# Editing a nanobody against UPF0125 protein JI745_26035

The target is UPF0125 protein JI745_26035 from Burkholderiales.

Target sequence: MANAEPLAIELAYSPKPGKVERWALRLPAGSRVEDAILQSGVLTVHPELVLETLSVGVWGALRALDHPLRDRDRVEVYRPLKVDPKEARRLRYRSHRAKQAR

Starting nanobody: QVQLVETGGGLVQAGGSLRLSCAASGNISNILLMGWFRQAPGKQRELVAAIISNGIINYADSVKGRFTISRDNTKGSVYLQMNSLKPEDTAVYYCAAIKRRSEYHMEMYWGRGTQVTVSS

The predicted pose of the binder on its target:
Amino acid sequence: MANAEPLAIELAYSPKPGKVERWALRLPAGSRVEDAILQSGVLTVHPELVLETLSVGVWGALRALDHPLRDRDRVEVYRPLKVDPKEARRLRYRSHRAKQAR
Amino acid sequence: QVQLVETGGGLVQAGGSLRLSCAASGNISNILLMGWFRQAPGKQRELVAAIISNGIINYADSVKGRFTISRDNTKGSVYLQMNSLKPEDTAVYYCAAIKRRSEYHMEMYWGRGTQVTVSS
Repeated sequence: MANAEPLAIELAYSPKPGKVERWALRLPAGSRVEDAILQSGVLTVHPELVLETLSVGVWGALRALDHPLRDRDRVEVYRPLKVDPKEARRLRYRSHRAKQAR
Repeated sequence: QVQLVETGGGLVQAGGSLRLSCAASGNISNILLMGWFRQAPGKQRELVAAIISNGIINYADSVKGRFTISRDNTKGSVYLQMNSLKPEDTAVYYCAAIKRRSEYHMEMYWGRGTQVTVSS
């Protein structure tokens, strides 16, 4: 594995309003959103995230799990979709527009 | 759609060694992580060791230096070499796999577990 320069990534997850959990990660060049999620261990602390559709942003823009990361990217994991699609869109919209995940 | 079968558990004296094996079968494409979790009675299931598809290996602090995870890339099998076992390592050990199901879904699969008992 040729890792000429590792990526410095921040991952954030808000399990409930007003609470933000953060991880500082170093990942190999070429890593993707999914790699940050897996390496952070957020899925072991919050196993319910695996049972649901993930909503993930990079600097506030919604991204697929295979989206490539750049150095100093901020990955934001949002609470999973458990309601009808309209309600879920409203929740993601508020998260993206109101402020960065803390 | 993925089946995981653990073998290699058993009873061992403190200071001893065991090697756990996990065979994966079914649709094993797109596995992002394979690893081992353990659960002692009355305790939360906790990560022991995992290999991520990008080659990164994570260990729980309590097992670093004593346990080694490895994989057979051609079979989708994962192994856990457990050395210098302690009574506090006593637990049911579960093989786990995380698979990407779509651009936005991950799915976790668990084996049924194998008992490891470390006597003093």

All structures and binding effects here are computed predictions, not measurements.

## p.Leu33Val/p.Ile52Ser/p.Tyr104Ile/p.His105Thr

Do these edits, numbered sequentially along the chain, reduce the binder's affinity?

Prediction: Yes, modelled affinity decreases. The starting design remains the template, the best design so far, on which each variant is built. Its Leu33 and Ile52 meet target Leu38, while Tyr104 and His105 hydrogen-bond to target Leu54 and Thr53. The variant cannot be placed reliably, so no single edit can be blamed.

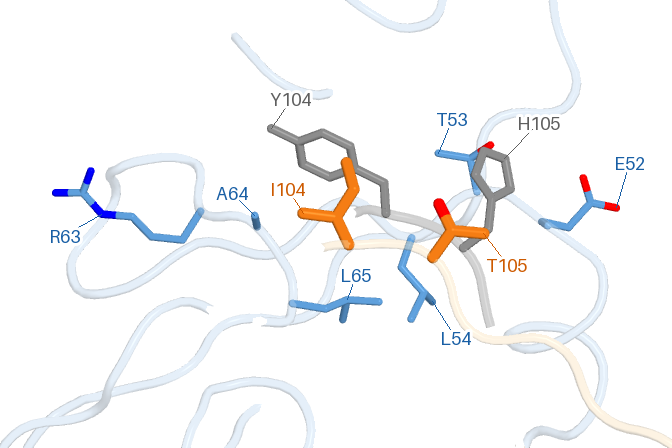
p.Tyr104Ile/p.His105Thr overlaid on the template's pose near target Thr53, Leu54 and Ala64, with old side chains gray, new ones orange and target residues blue. Throughout, dashed lines are the polar contacts of just the one model drawn; only those that persist from model to model count as bonds in the text.

## p.Leu32Thr/p.Leu33Phe/p.Ile52Val/p.Met106Gly

Does this combination leave affinity intact?

Prediction: No, computed affinity drops sharply, and the template stays. Binder Met106 lies against target Glu34, Leu38, Leu54 and Leu65. Glycine would leave that largely hydrophobic patch uncovered, a plausible cost, though the pose is uncertain and three other contact residues change.

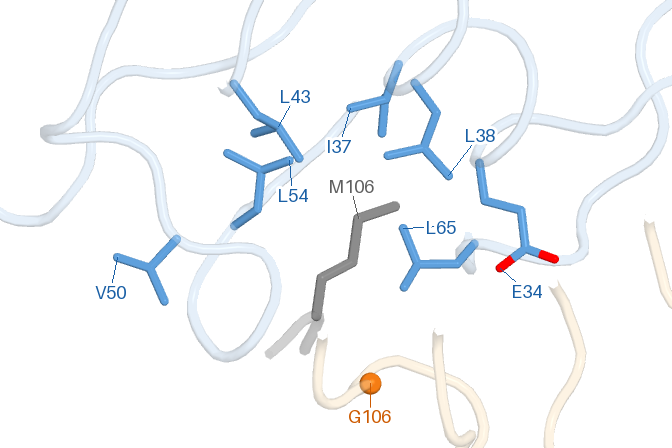
p.Met106Gly beside target Glu34, Leu38, Leu54 and Leu65.

## p.Ile56Tyr

Is binding preserved in the p.Ile56Tyr variant?

Prediction: Preserved and improved in the model, so this becomes the template. In the binder's CDR2, Ile56 touches target Pro28 and Gln39, whereas tyrosine touches only Gln39. Its flat ring may offer a better surface for the glutamine amide.

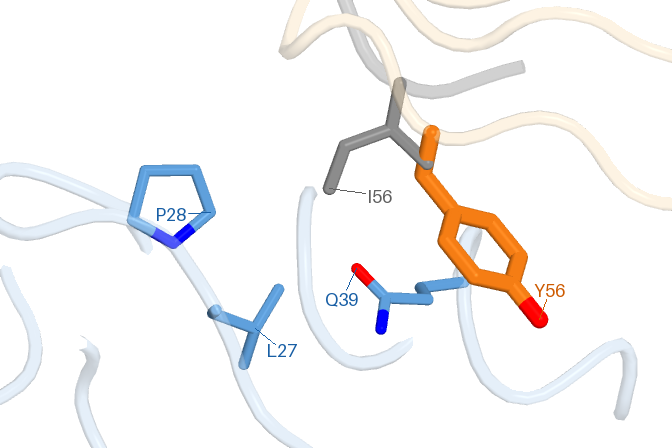
p.Ile56Tyr beside target Leu27, Pro28 and Gln39.

## p.Met106Leu

Does p.Met106Leu reduce affinity?

Prediction: No, predicted affinity seems steady, and the template keeps methionine. Leucine retains contact with target Leu65 and trades Glu34 and Leu38 for Leu54. Hydrophobic side chains of similar size appear to serve about equally here.

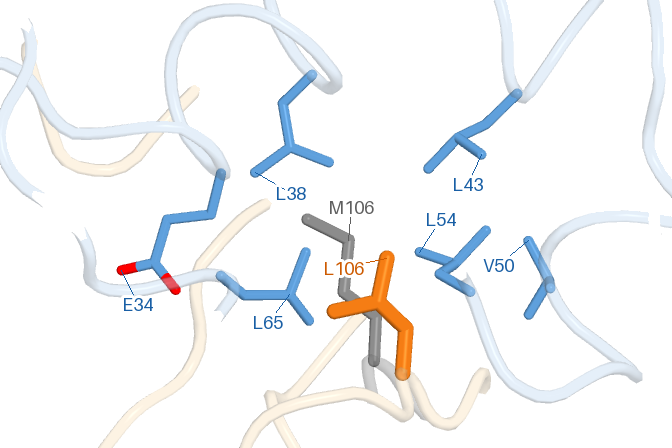
p.Met106Leu among target Glu34, Leu38, Leu54 and Leu65.

## p.Tyr104His

Does p.Tyr104His leave affinity intact?

Prediction: Yes, computed affinity is essentially intact, and the template is unchanged. Histidine still rests on target Ala64 but loses tyrosine's backbone hydrogen bond to Leu54. New packing of binder Arg100 against target Glu34, and binder His105 against target Glu52, may compensate.

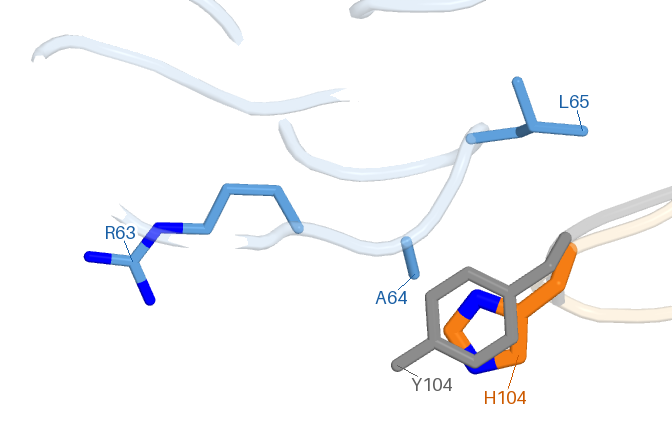
p.Tyr104His near target Arg63, Ala64 and Leu65, with the template overlaid on the new pose.

## p.Glu107Pro

Is binding preserved in the p.Glu107Pro variant?

Prediction: No, predicted binding is greatly reduced, and the edit is dropped. Binder Glu107 only grazes target Val50, so its contacts do not explain the loss. The variant has no dependable pose; proline, which restricts the backbone and lacks an amide hydrogen, may distort CDR3.

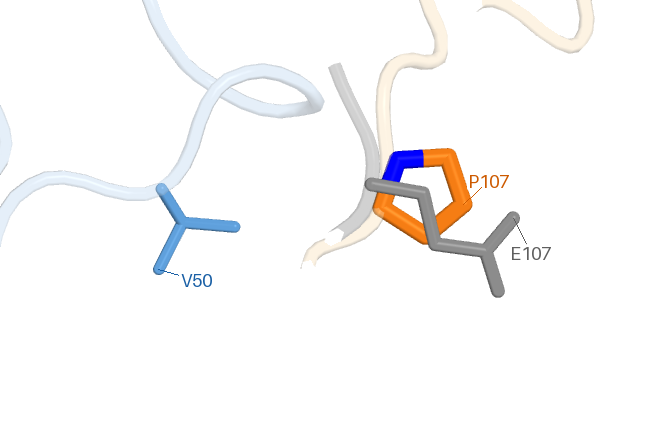
p.Glu107Pro beside target Val50.

## p.Leu32Tyr/p.Leu33Val/p.Ile52Met/p.Met106Asp

Do these four edits reduce affinity?

Prediction: Yes, modelled affinity falls steeply, and the template stands. All four original residues touch target Leu38, and their replacements cannot be located with confidence. Burying a charged aspartate among leucines is probably costly, but its effect is not isolated.

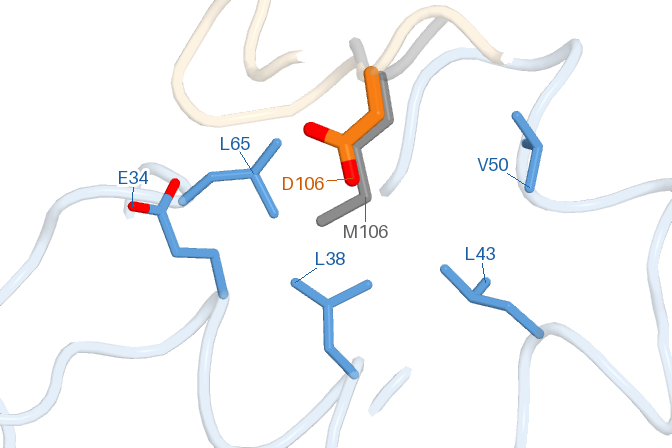
p.Met106Asp overlaid on the template's pose near target Glu34, Leu38 and Leu65.

## p.Leu32Val/p.His105Pro

Does p.Leu32Val/p.His105Pro leave affinity intact?

Prediction: No, expected affinity drops greatly, and neither edit is kept. Binder Leu32 meets target Glu34 and Leu38, and His105 hydrogen-bonds to target Thr53. Valine has less reach, and proline lacks a polar side chain and constrains the loop. Without a trustworthy pose, either could be responsible.

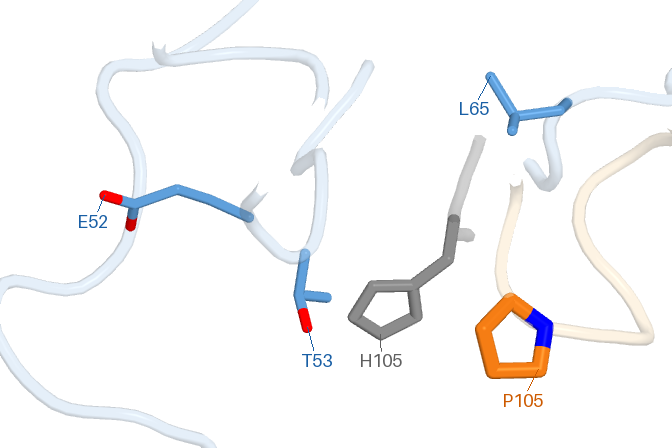
p.His105Pro overlaid on the template's pose near target Glu52, Thr53 and Leu65.

## p.Tyr56Phe/p.Tyr104Val

Is binding preserved with p.Tyr56Phe/p.Tyr104Val?

Prediction: No, computed binding is reduced, so both tyrosines stay. Binder Phe56 keeps the contact with target Gln39. Val104 gives up the packing against target Ala64 and the backbone bond to Leu54, merely brushing Leu54 and Leu65. That may be the cost, although the missing hydroxyl at binder position 56 could also matter.

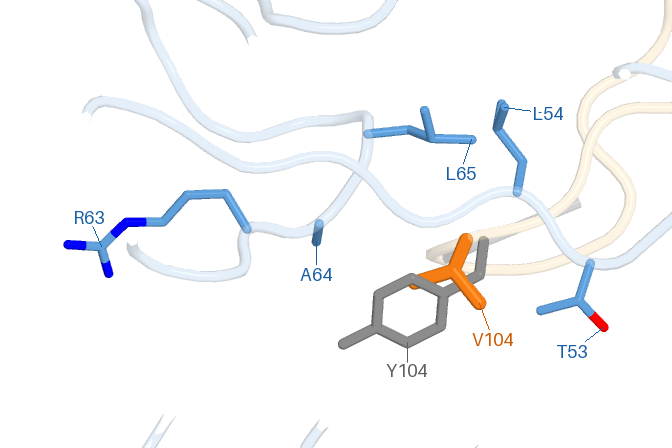
p.Tyr104Val near target Leu54, Ala64 and Leu65.

## p.Leu32Arg/p.Met108Arg

Does p.Leu32Arg/p.Met108Arg reduce affinity?

Prediction: No, predicted affinity increases, and this becomes the template. Where leucine touched target Glu34 and Leu38, binder Arg32 forms a salt bridge with Glu34. Arg108 exchanges methionine's contact with target Val50 for Leu43 and Leu51, and hydrogen-bonds to the Leu43 backbone. Arginine's long stem and charged tip seem suited to this mixed surface.

The pose also shifts. Binder Arg100 leaves the like-charged target Arg32, meets target Leu65 and pairs with Asp66, while binder Tyr104 loses its backbone bond. Neither edit can be credited alone.

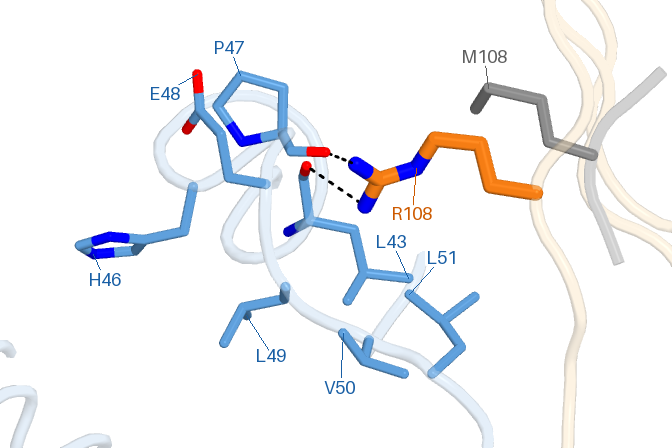
p.Met108Arg near target Leu43, Val50 and Leu51.

## p.Tyr104Asp/p.His105Lys

Does p.Tyr104Asp/p.His105Lys leave affinity intact?

Prediction: No, modelled affinity drops, and the pair is discarded. Binder Asp104 swaps contact with target Ala64 for a salt bridge to Arg92, and Lys105 only skims target Glu52, where histidine rested. Binder Arg100 also leaves target Leu65 and nears target Arg32 again. Lost packing and repulsion may outweigh the new bridge.

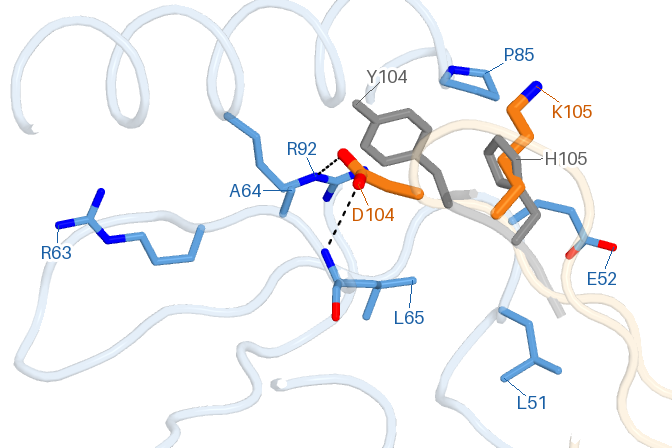
p.Tyr104Asp/p.His105Lys near target Glu52, Ala64 and Arg92.

## p.Tyr56Asn/p.Glu103Ile

Is binding preserved with p.Tyr56Asn/p.Glu103Ile?

Prediction: No, expected binding is reduced, and the template holds. Binder Asn56 replaces ring packing against target Gln39 with a hydrogen bond. Ile103 keeps the backbone bond to target Leu65 and adds contact with Ala64. Losing the ring is a plausible cause, though it is not tested alone here.

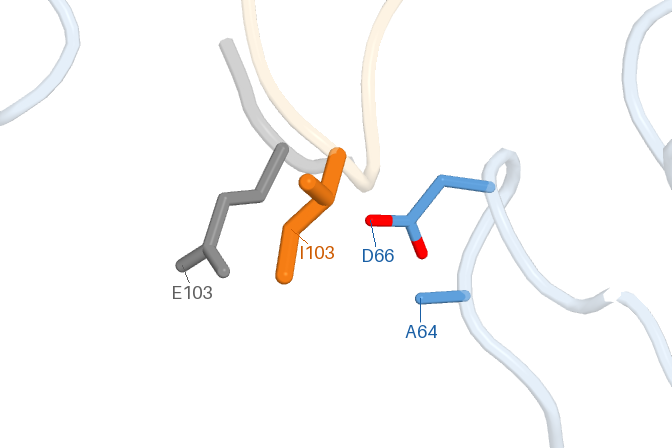
p.Glu103Ile near target Ala64 and Asp66, with the template overlaid on the new pose.

## p.Tyr56Arg/p.Ile98Leu

Does p.Tyr56Arg/p.Ile98Leu reduce affinity?

Prediction: Yes, computed affinity decreases greatly, and neither edit survives. Binder Tyr56 lies against target Gln39, and Ile98 against target Leu38 and Leu51. No reliable arrangement emerges for the variant; the lost ring, the altered branching or both may spoil the fit.

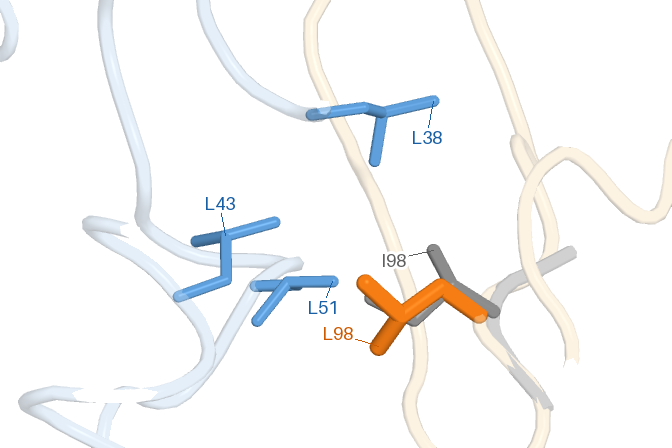
p.Ile98Leu overlaid on the template's pose near target Leu38, Leu43 and Leu51.

## p.Met106Phe

Does p.Met106Phe leave affinity unchanged?

Prediction: No, predicted affinity actually increases greatly, making this the template. Methionine reaches only target Leu51 and Leu65 in the current pose. Phenylalanine adds Glu34, Ile37, Leu38 and Leu43, plus a backbone hydrogen bond to Glu52. Its broad, rigid ring probably fills a hydrophobic hollow that methionine only partly occupies.

Binder Arg32, Leu33 and Phe37 also gain contact with target Leu38, Thr44 and Pro47 respectively, while binder Ile98 leaves Leu38.

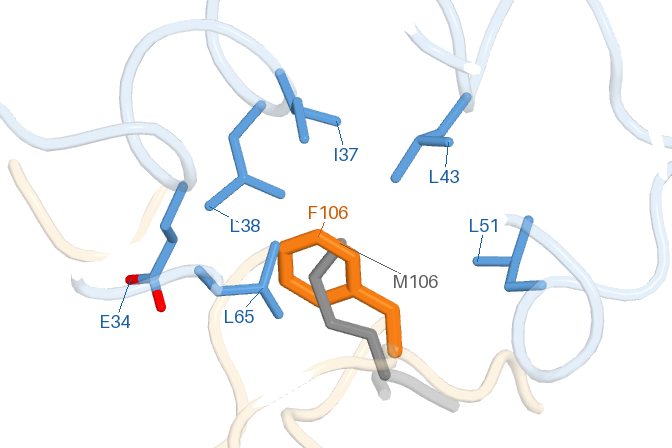
p.Met106Phe among target Glu34, Ile37, Leu38, Leu43, Leu51 and Leu65.

## p.Ile52Val

Is binding preserved in the p.Ile52Val variant?

Prediction: Yes, modelled binding is essentially preserved, though the template keeps isoleucine. The shorter valine loses target Gln39 but still reaches Leu38, suggesting that this position's contact with Gln39 is dispensable.

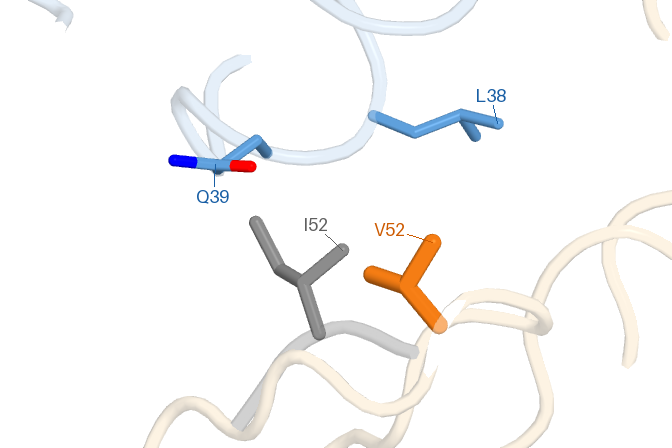
p.Ile52Val beside target Leu38 and Gln39.

## p.Phe106Leu

Does p.Phe106Leu reduce affinity?

Prediction: Yes, predicted affinity falls sharply, so phenylalanine stays. Leucine touches only target Leu51 and Leu65, the backbone bond to Glu52 disappears, and the pose shifts, undoing the contacts gained by binder Arg32, Leu33 and Phe37. Leucine matched methionine earlier, and both apparently lack the ring's breadth.

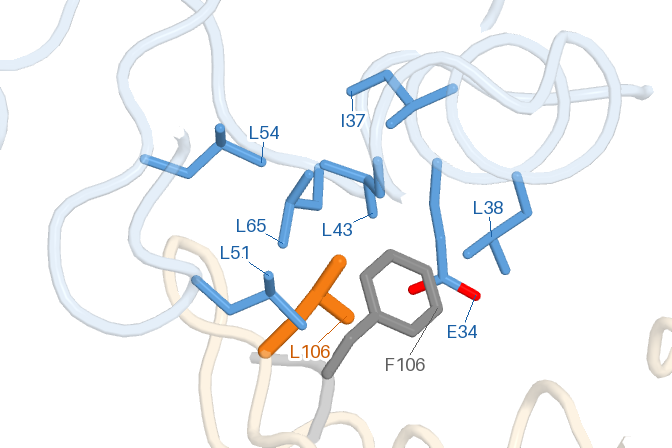
p.Phe106Leu among target Ile37, Leu38, Leu43, Leu51 and Leu65.

## p.Arg100Lys

Does p.Arg100Lys leave affinity intact?

Prediction: No, computed affinity drops, and arginine is retained. Lysine keeps the salt bridge to target Glu34 and the contact with Leu65 but loses the bridge to Asp66. Binder Arg32 and Leu33 also lose some packing. Arginine's wider charged group may span two carboxylates more easily.

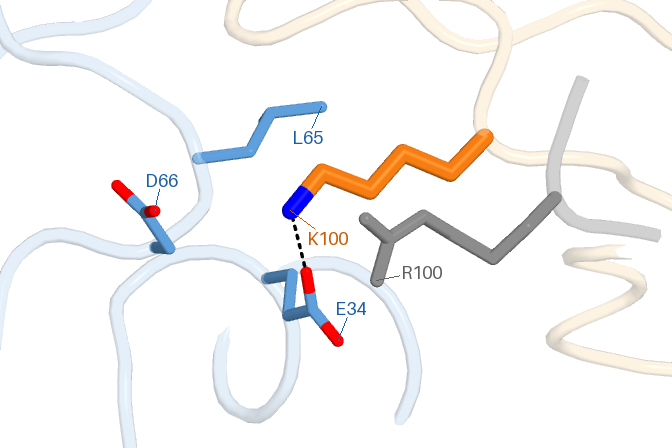
p.Arg100Lys near target Glu34, Leu65 and Asp66.

## p.Asn58Leu/p.Arg101Ile/p.Glu103Ser/p.Glu107Arg

Is binding preserved with these four edits?

Prediction: Preserved and improved in the model, and all four are carried forward. Binder Glu107 sat loosely beside target Leu51 and Glu52, whereas Arg107 forms a salt bridge with Glu52. Ser103 keeps the backbone bond to target Leu65, and binder positions 58 and 101 remain peripheral. The charge reversal is a plausible but unisolated source of the gain, which comes despite binder Leu33 losing target Thr44 and binder His105 losing a hydrogen bond to the target's Leu54 backbone.

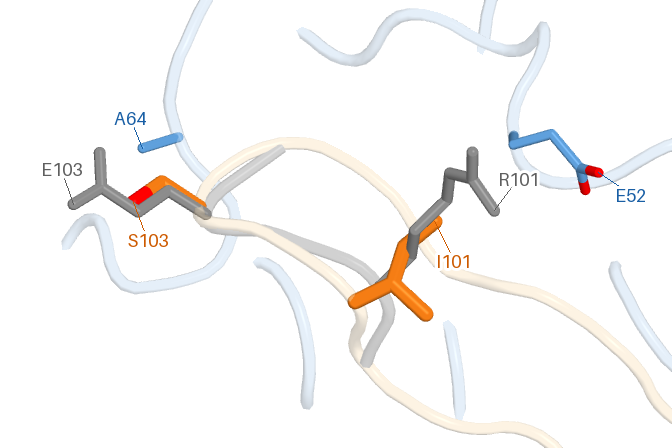
p.Arg101Ile/p.Glu103Ser near target Glu52 and Ala64.

## The resulting design

The best design carries p.Leu32Arg/p.Ile56Tyr/p.Asn58Leu/p.Arg101Ile/p.Glu103Ser/p.Met106Phe/p.Glu107Arg/p.Met108Arg and is predicted to bind far better than the start.

Final sequence: QVQLVETGGGLVQAGGSLRLSCAASGNISNIRLMGWFRQAPGKQRELVAAIISNGYILYADSVKGRFTISRDNTKGSVYLQMNSLKPEDTAVYYCAAIKRISSYHFRRYWGRGTQVTVSS

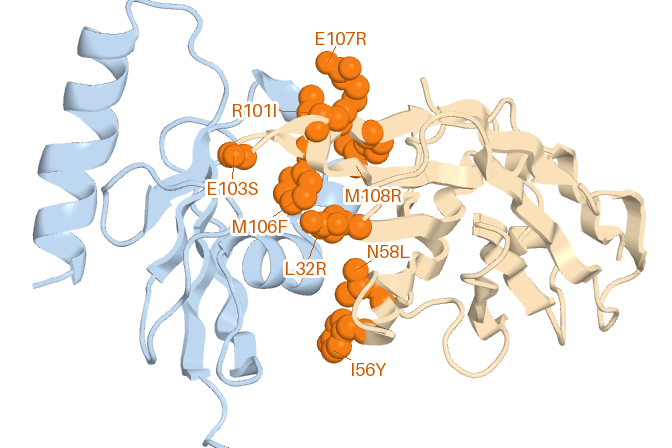
The whole final complex, with the target pale blue, the binder pale orange and side chains that differ from the start as orange spheres.

Above all, the predictions favor phenylalanine at binder position 106, set among target Ile37, Leu38, Leu43, Leu51 and Leu65. Binder Leu33, Ile52 and Ile98 extend this hydrophobic contact, with valine tolerated at 52, and Tyr56 covers target Gln39.

Around that core they favor arginines: binder 32 and 100 against target Glu34, 107 against target Glu52, and 108 bonding to the backbone of target Leu43, His46, Pro47 and Leu49. Only the arginine at 100 is tested alone. Binder position 103 holds target Leu65 through its backbone, a bond that persists with glutamate, isoleucine or serine.

The predictions argue against shrinking binder Phe106, against lysine at 100 and against proline at 107. Less certainly, since these edits come in combinations, they also disfavor proline at 105, replacing Tyr56, and removing the aromatic ring at 104.